# Designing a minibinder against a bacterial MerR family transcriptional regulator

Target sequence: MKINEVSLQFKISQDTLRYYEKIGLLGPILKDKCGNRDYRDKDIQRLKFLKCMREAGLSIHVLQEYIALYNQGDKTREERRNLLISQRDHFIEKKACIQKSIEQLNHKIENDEELLNKHI

Starting binder: SREARRRRAEARYRAAQAIWEEHFVLVTDEEDRGASGEFQRARRQILALVYRLFDEWQEALRQ

Predicted complex (target, then binder):
């Protein structure tokens, strides 16, 4: 697939695709006889993984660490697992904070008619 | 020291990369074409900075 086709299919800008290659999240991407990037099946599988992890909220930095470990082979399996656990625990903490905020607002809505009548 | 230079180079890259990631990495080509000229220039300037700082960090690792 060509870079413009990949960009449209994944909804990732061409600049971001080149950036992912630059920083080692992708590639290197092989070029055809005309010098155009030709994304192969392995590149598309990597992009599906990256898109999935980005949608889950993982940062570029964490993904660089994960892929660097992955490229070292099976010896890093436990390190990769621990990285994902740390990310999950971070989201659990954020969920708890959001839940507390929701509860505070529900309490104000239910129990403070004066707040709803004030000009703030 | 060599390690201190490497850490500073990485920290500069990471700061710029975080700005790119927060504000620009999810912007599609269609969205960029529809954005203001000021936004388009800022996007290009930040990406150029990220590339430069990444190259400087990689060079520090080779030293």
């Amino acid at each position: 697939m060509k870079i413009n086709e990949v960009s449209l299919q994944f909804k990732i800008s061409q600049d971001t695709l080149r950036y992912y290659e630059k920083i080692g999240l992708l590639g290197p991407i092989l070029k055809d006889k005309c010098g155009n990037r030709d994304y192969r099946d392995k590149d598309i599988q990597r992009l599906k993984f990256l898109k999935c992890m980005r949608e889950a909220g993982l940062s570029i930095h964490v993904l660089q660490e994960y892929i660097a470990l992955y490229n070292q082979g099976d010896k890093t399996r436990e390190e990769r697992r621990n990285l994902l656990i740390s990310q999950r625990d971070h989201f659990i903490e954020k969920k708890a904070c959001i839940q507390k905020s929701i509860e505070q607002l529900n309490h104000k809505i239910e129990n403070d008619e004066e707040l709803l009548n004030k000009h703030i | 020291s060599r390690e201190a230079r490497r850490r500073r180079a990485e920290a500069r890259y990471r700061a710029a990369q975080a700005i790119w990631e927060e504000h620009f990495v999810l912007v599609t080509d269609e969205e960029d074409r529809g954005a203001s000229g000021e936004f388009q220039r800022a996007r290009r300037q930040i990406l150029a900075l990220v590339y430069r700082l990444f190259d400087e960090w990689q060079e520090a690792l080779r030293q």

All structures and binding outcomes here are computer predictions, not measurements.

## Step 1: Y13W

Y13W, in the binder's first helix, is predicted to leave binding about the same. The tyrosine hydrogen bonds to target Y19 and Q64. Tryptophan keeps the bond to Y19 and rests against Q64 instead, suggesting that another large aromatic ring can fill this space. The starting design remains the running best.

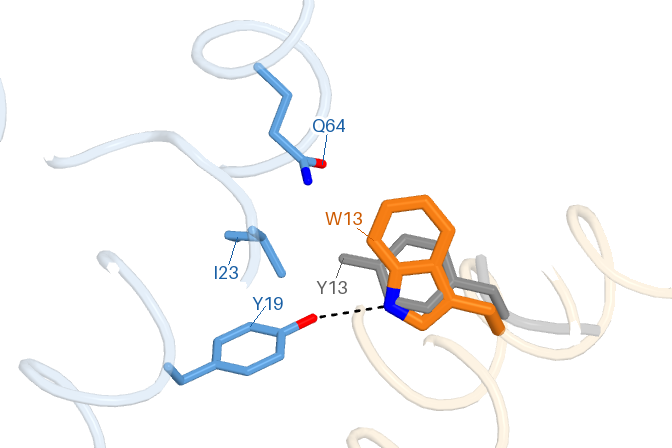
Y13W beside target Y19, I23 and Q64, with the old side chain gray, the new one orange and target residues blue. In every panel, a dashed line is a polar contact in that particular model; only those that persist from model to model count as bonds in the text.

## Step 2: E21V and V25A

Combining E21V in the first helix with V25A in the following loop is predicted to diminish binding sharply. Binder E21 normally forms a salt bridge with target R54, lies against S59 and hydrogen bonds to the backbone of I60, while binder V25 touches target T16. Valine cannot supply glutamate's polar interactions, a plausible cause, but the variant has no reliable docked structure. Both changes are dropped.

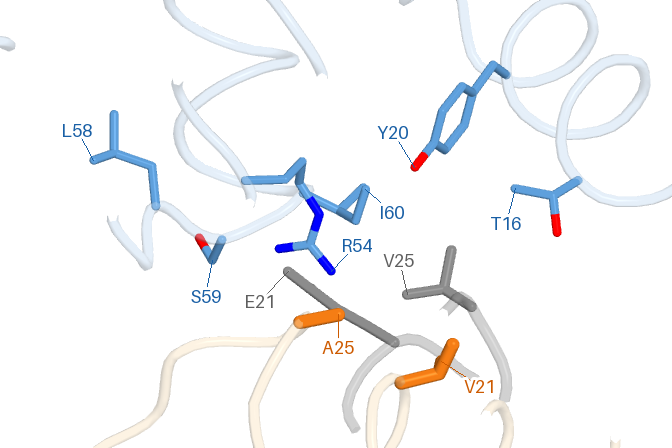
E21V and V25A near target T16, R54, S59 and I60.

## Step 3: L26G and F54Y

L26G in the loop and F54Y in the third helix are together computed to be strongly favorable. Binder position 26 has no persistent target contact before or after, and Y54 lies against target K22 and I23 just as F54 does. Glycine may let the loop bend more easily, or the added hydroxyl may suit a partly exposed site, but the contacts do not explain the gain, and neither change can be credited alone. This variant becomes the running best.

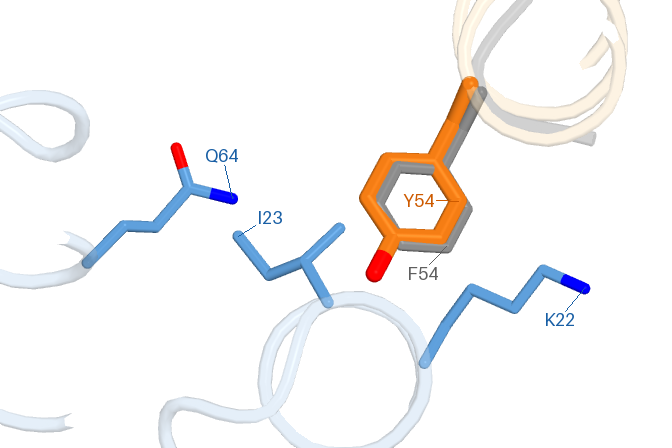
F54Y with target K22, I23 and Q64.

## Step 4: Q17Y and Y51F

A large loss of binding is predicted for Q17Y in the first helix with Y51F in the third. In the running best, Q17 sits against target I60, and binder Y51 touches target Y19 and K22 while hydrogen bonding to the Y19 backbone. Phenylalanine lacks the hydroxyl for that bond, and a ring at 17 may crowd the interface. No dependable complex emerges to distinguish these explanations, and neither change is kept.

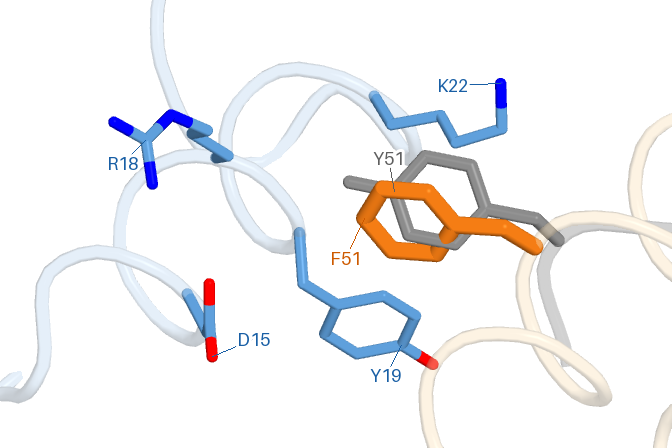
Y51F among target D15, R18, Y19 and K22.

## Step 5: R14A and D29L

The pairing of R14A in the first helix and D29L in the second is computed to be highly unfavorable. Binder R14 ordinarily leans on target H61 and hydrogen bonds to Q64. Binder D29 touches target S13 and hydrogen bonds to S7 and the Q14 backbone. Neither replacement side chain can hydrogen bond, which may be why the binder finds no convincing placement. The running best stands.

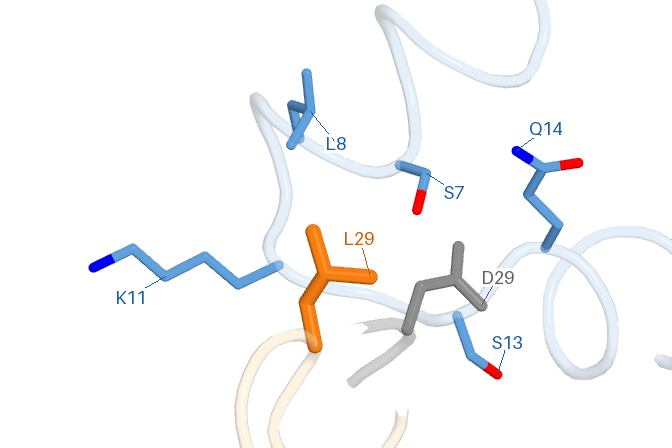
D29L near target S7, K11, S13 and Q14.

## Step 6: R43F

R43F, in the third helix, makes little difference to predicted binding. The arginine forms a salt bridge with target D15 and a hydrogen bond with S13, whereas phenylalanine simply rests against D15. The charge pair therefore seems dispensable, perhaps because water competes for it or because new contacts, such as binder W20 against target T16, compensate. R43 is retained.

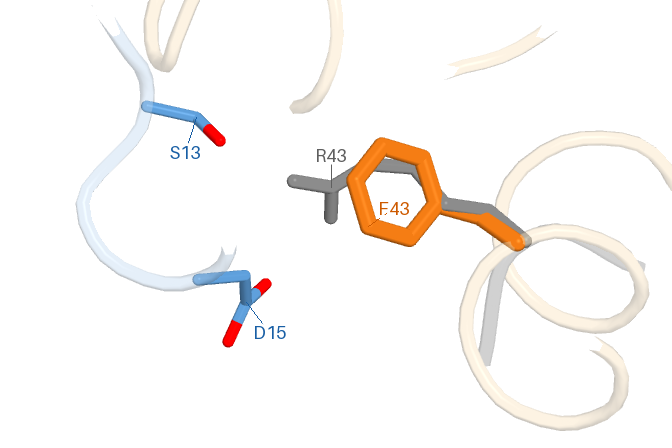
R43F next to target S13 and D15.

## Step 7: Y13L and D55E

Y13L, together with D55E in the third helix, is predicted to diminish binding greatly. Binder E55 preserves the aspartate's salt bridge with target K22. L13, however, loses the tyrosine's hydrogen bond to target Y19 and makes no lasting contact of its own, while binder Q17 trades its packing on target I60 for a bond to Y19. This makes leucine the likelier cause, although it is not tested alone. The pair is discarded.

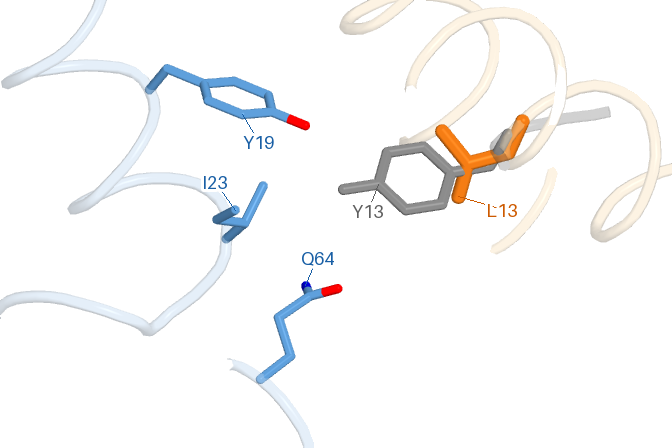
Y13L with target Y19, I23 and Q64.

## Step 8: Y13L and R14V

The neighboring changes Y13L and R14V are also computed to be very unfavorable. Binder V14 still touches target H61 but cannot make arginine's hydrogen bond to Q64. Once more, L13 has no stable contact and Q17 comes away from target I60. The repeated pattern suggests that leucine supports this stretch of helix poorly, though R14V may add to the loss. The running best is unchanged.

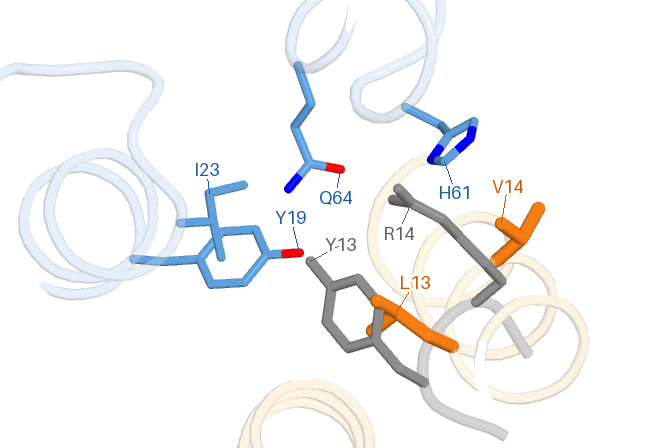
Y13L and R14V facing target Y19, I23, H61 and Q64.

## Step 9: W20F and V50F

With W20F in the first helix and V50F in the third, predicted binding falls steeply. Both original residues press against target Y19. Shrinking one while enlarging the other keeps the surface hydrophobic but probably spoils its fit around that ring. The variant's position on the target is too uncertain to confirm this, and W20 and V50 stay.

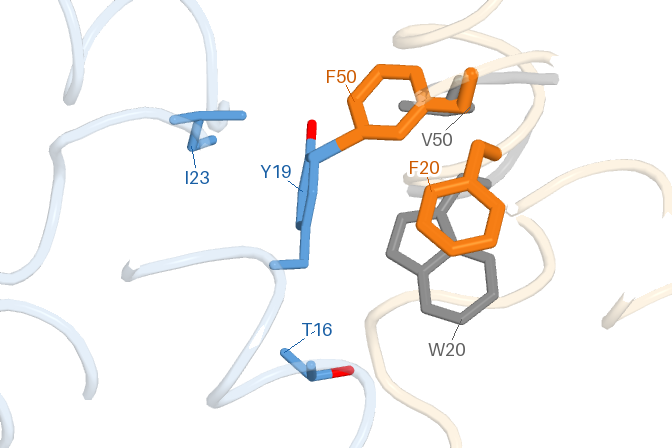
W20F and V50F around target T16, Y19 and I23.

## Step 10: Y54K

On its own, Y54K is predicted to diminish binding severely, leaving no well-defined complex. Binder Y54, like the phenylalanine before it, covers target K22 and I23. Lysine removes the broad ring and would bring a positive charge close to that of K22, so lost packing and repulsion are both likely contributors. Y54 remains in place.

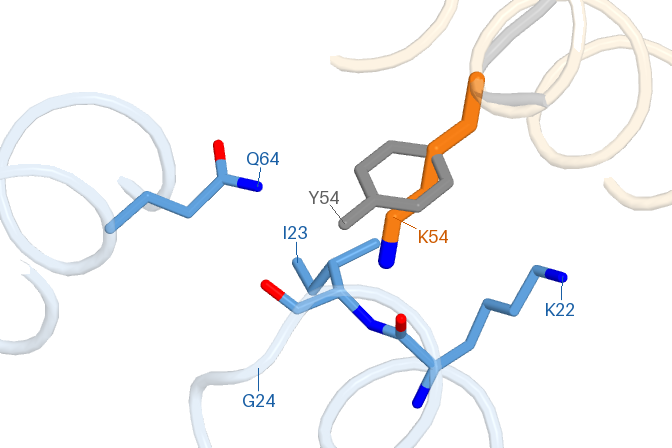
Y54K laid onto the earlier design's pose, with target K22, I23 and Q64.

## Step 11: Y13F

Y13F is computed to be roughly neutral. Without its hydroxyl, the ring loses the hydrogen bond to target Y19 and only grazes I23 and Q64, while binder Q17 gains bonds to target Y19 and Q64. Since tyrosine, tryptophan and phenylalanine fare alike, and both leucine variants fare poorly, an aromatic ring appears to matter more here than the hydrogen bond. The running best keeps Y13.

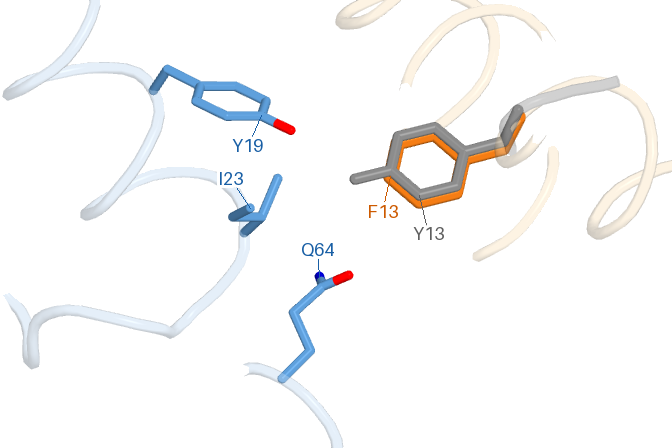
Y13F alongside target Y19, I23 and Q64.

## Step 12: Q17E and V25A

Q17E with V25A is predicted to diminish binding. Binder E17 still lies against target I60, but the smaller A25 scarcely reaches T16. Between them, binder E21 loses its contact with target S59 and its hydrogen bond to the I60 backbone. Either the new negative charge nearby or the looser loop packing could displace E21. Neither change is adopted.

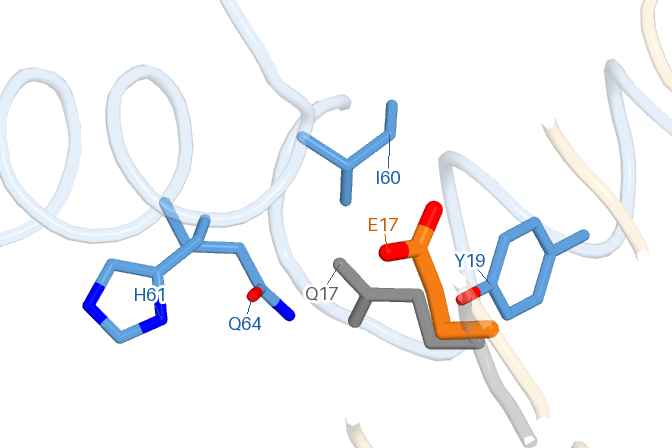
Q17E near target Y19, I60, H61 and Q64.

## Step 13: R43H

Predicted binding holds about level with R43H. Histidine gives up the arginine's interactions with target S13 and D15 and forms no consistent contact in their place, while binder W20 gains packing against target T16 and I60. Together with R43F, this suggests that the interface can adjust to losing the arginine. The running best stays as it is.

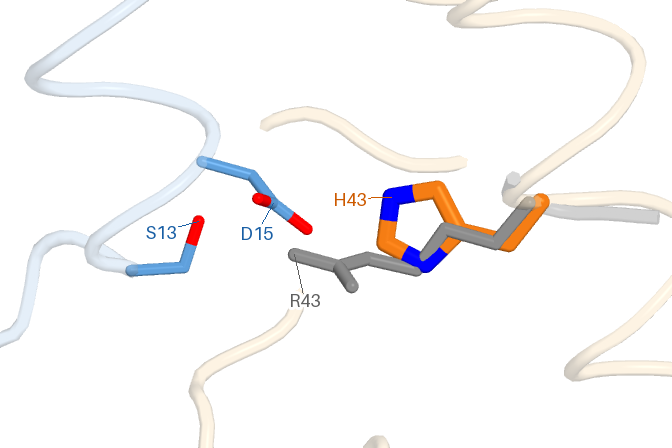
R43H with target S13 and D15.

## Step 14: D29Q

The single change D29Q is computed to be strongly unfavorable. Glutamine keeps the hydrogen bond to the backbone of target Q14 but loses the bond to S7 and the packing against S13. Target Q14 lies at the start of a helix, where exposed backbone NH groups often suit a short, negatively charged side chain. Such a preference would also fit the result with leucine in step 5. D29 is kept.

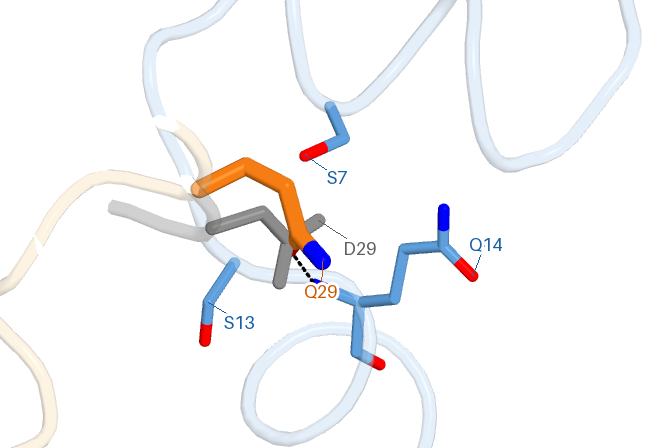
D29Q beside target S7, S13 and Q14.

## Step 15: Q17T and E21N

Making Q17T and E21N together is predicted to diminish binding substantially, and the docking becomes unreliable. Both changes shorten binder side chains that touch target I60. Asparagine also lacks the charge for a salt bridge with target R54. As in step 2, losing E21 is a reasonable suspect, but its partner change may share the blame. Both are set aside.

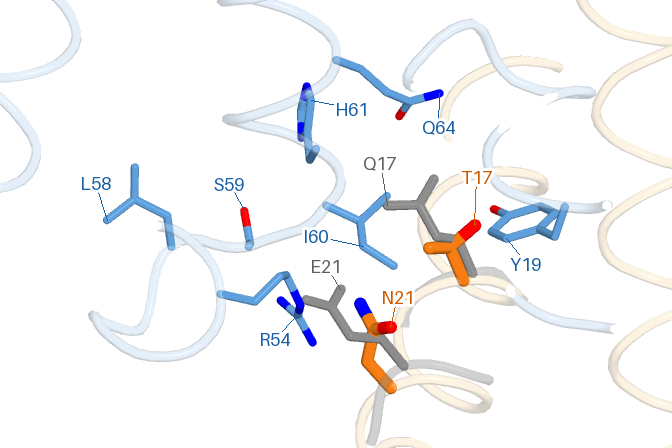
Q17T and E21N laid onto the earlier design's pose, near target Y19, R54, S59, I60 and Q64.

## Step 16: R43A and D55Y

R43A and D55Y, both in the third helix, are computed to be very unfavorable, with no trustworthy bound structure. They remove the charges that pair with target D15 and K22, respectively. Because other replacements at binder position 43 are tolerated, suspicion leans toward D55Y, although alanine's small size or the combined loss could also matter. Neither is carried forward.

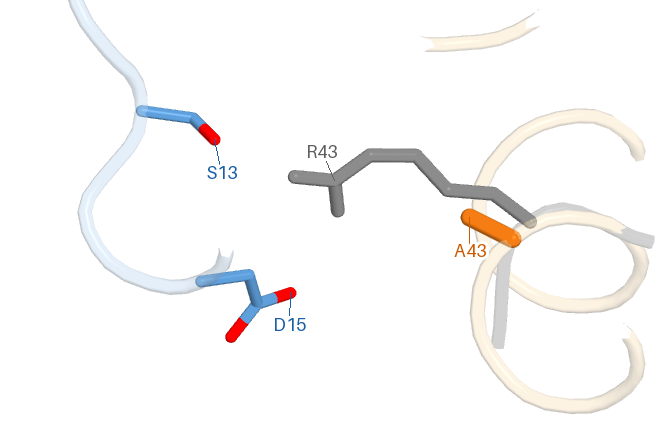
R43A laid onto the earlier design's pose, with target S13 and D15.

## Step 17: E21D and L47E

A steep drop in binding is predicted when E21D is joined by L47E in the third helix. Aspartate keeps the charge of binder E21 but may be too short to bridge target R54 and the I60 backbone. Binder L47 normally lies against target D15 and Y19, where glutamate would replace hydrophobic packing and risk repelling D15. The complex is too poorly defined to separate these effects, so the running best stands.

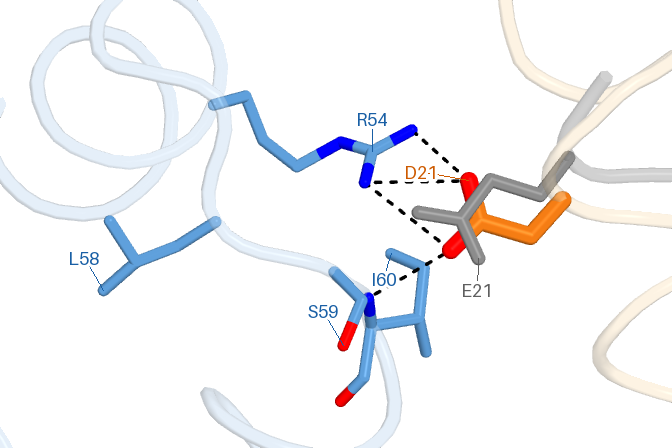
E21D near target R54, L58, S59 and I60.

## Step 18: V25D and V50G

Taken together, V25D and V50G leave predicted binding essentially unchanged. Binder D25 exchanges valine's packing on target T16 for a hydrogen bond to Y20 and a salt bridge with R54. Meanwhile G50, lacking a side chain, only brushes target Y19, against which V50 packs. A gain at one site may be masking a loss at the other. The pair is not adopted.

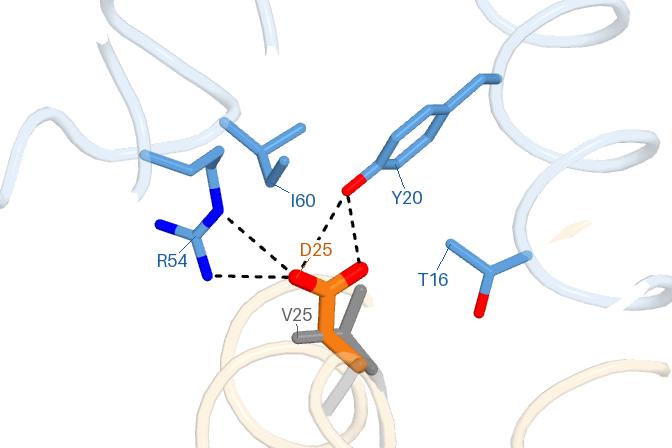
V25D with target T16, Y20, R54 and I60.

## Step 19: V25D

V25D alone is predicted to boost binding. The aspartate rests against target Y20, hydrogen bonds to it and joins binder E21 in pairing with target R54. Binder Q17 also gains hydrogen bonds to target Y19 and Q64. An acid evidently suits the nearby hydroxyl and positive charge better than valine does, and comparison with step 18 implies that V50G cancels this benefit. This variant becomes the running best.

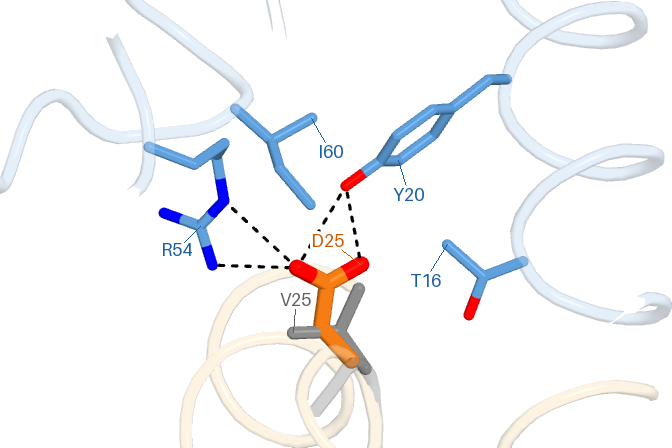
V25D among target T16, Y20, R54 and I60.

## The resulting design

The best design overall carries V25D, L26G and F54Y. Its modelled interface is confident, and it is predicted to bind far better than the starting design.

Final binder: SREARRRRAEARYRAAQAIWEEHFDGVTDEEDRGASGEFQRARRQILALVYRLYDEWQEALRQ

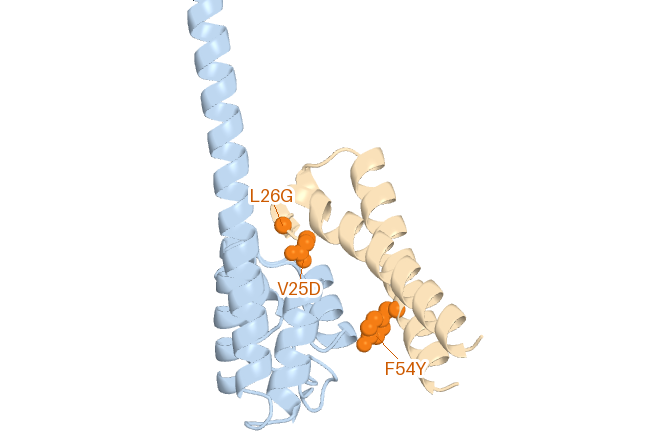
The whole final complex, with the target pale blue, the binder pale orange and side chains that differ from the start as orange spheres.

## What the predictions favor

The clearest preferences at binder positions are a short acid at 29 for target S7 and the Q14 backbone, an acid at 25 for target Y20 and R54, and an aromatic ring at 54 over target K22 and I23. Tyrosine at 54 is favored in combination with glycine at 26. Position 13 accepts any of the aromatic residues tried, and 43 tolerates phenylalanine or histidine.

Paired changes give less certain support for keeping binder W20, L47, V50 and Y51 around target D15 and Y19, and binder R14 and Q17 along target I60, H61 and Q64. The same holds for a full-length glutamate at 21, reaching target R54 and the I60 backbone, and an acid at 55 opposite target K22.

The predictions argue against glutamine at binder position 29, lysine at 54, glycine at 50 and probably leucine at 13. Overall, they favor close hydrophobic packing around target Y19 and I23, flanked by acidic side chains of the right length to reach their partners.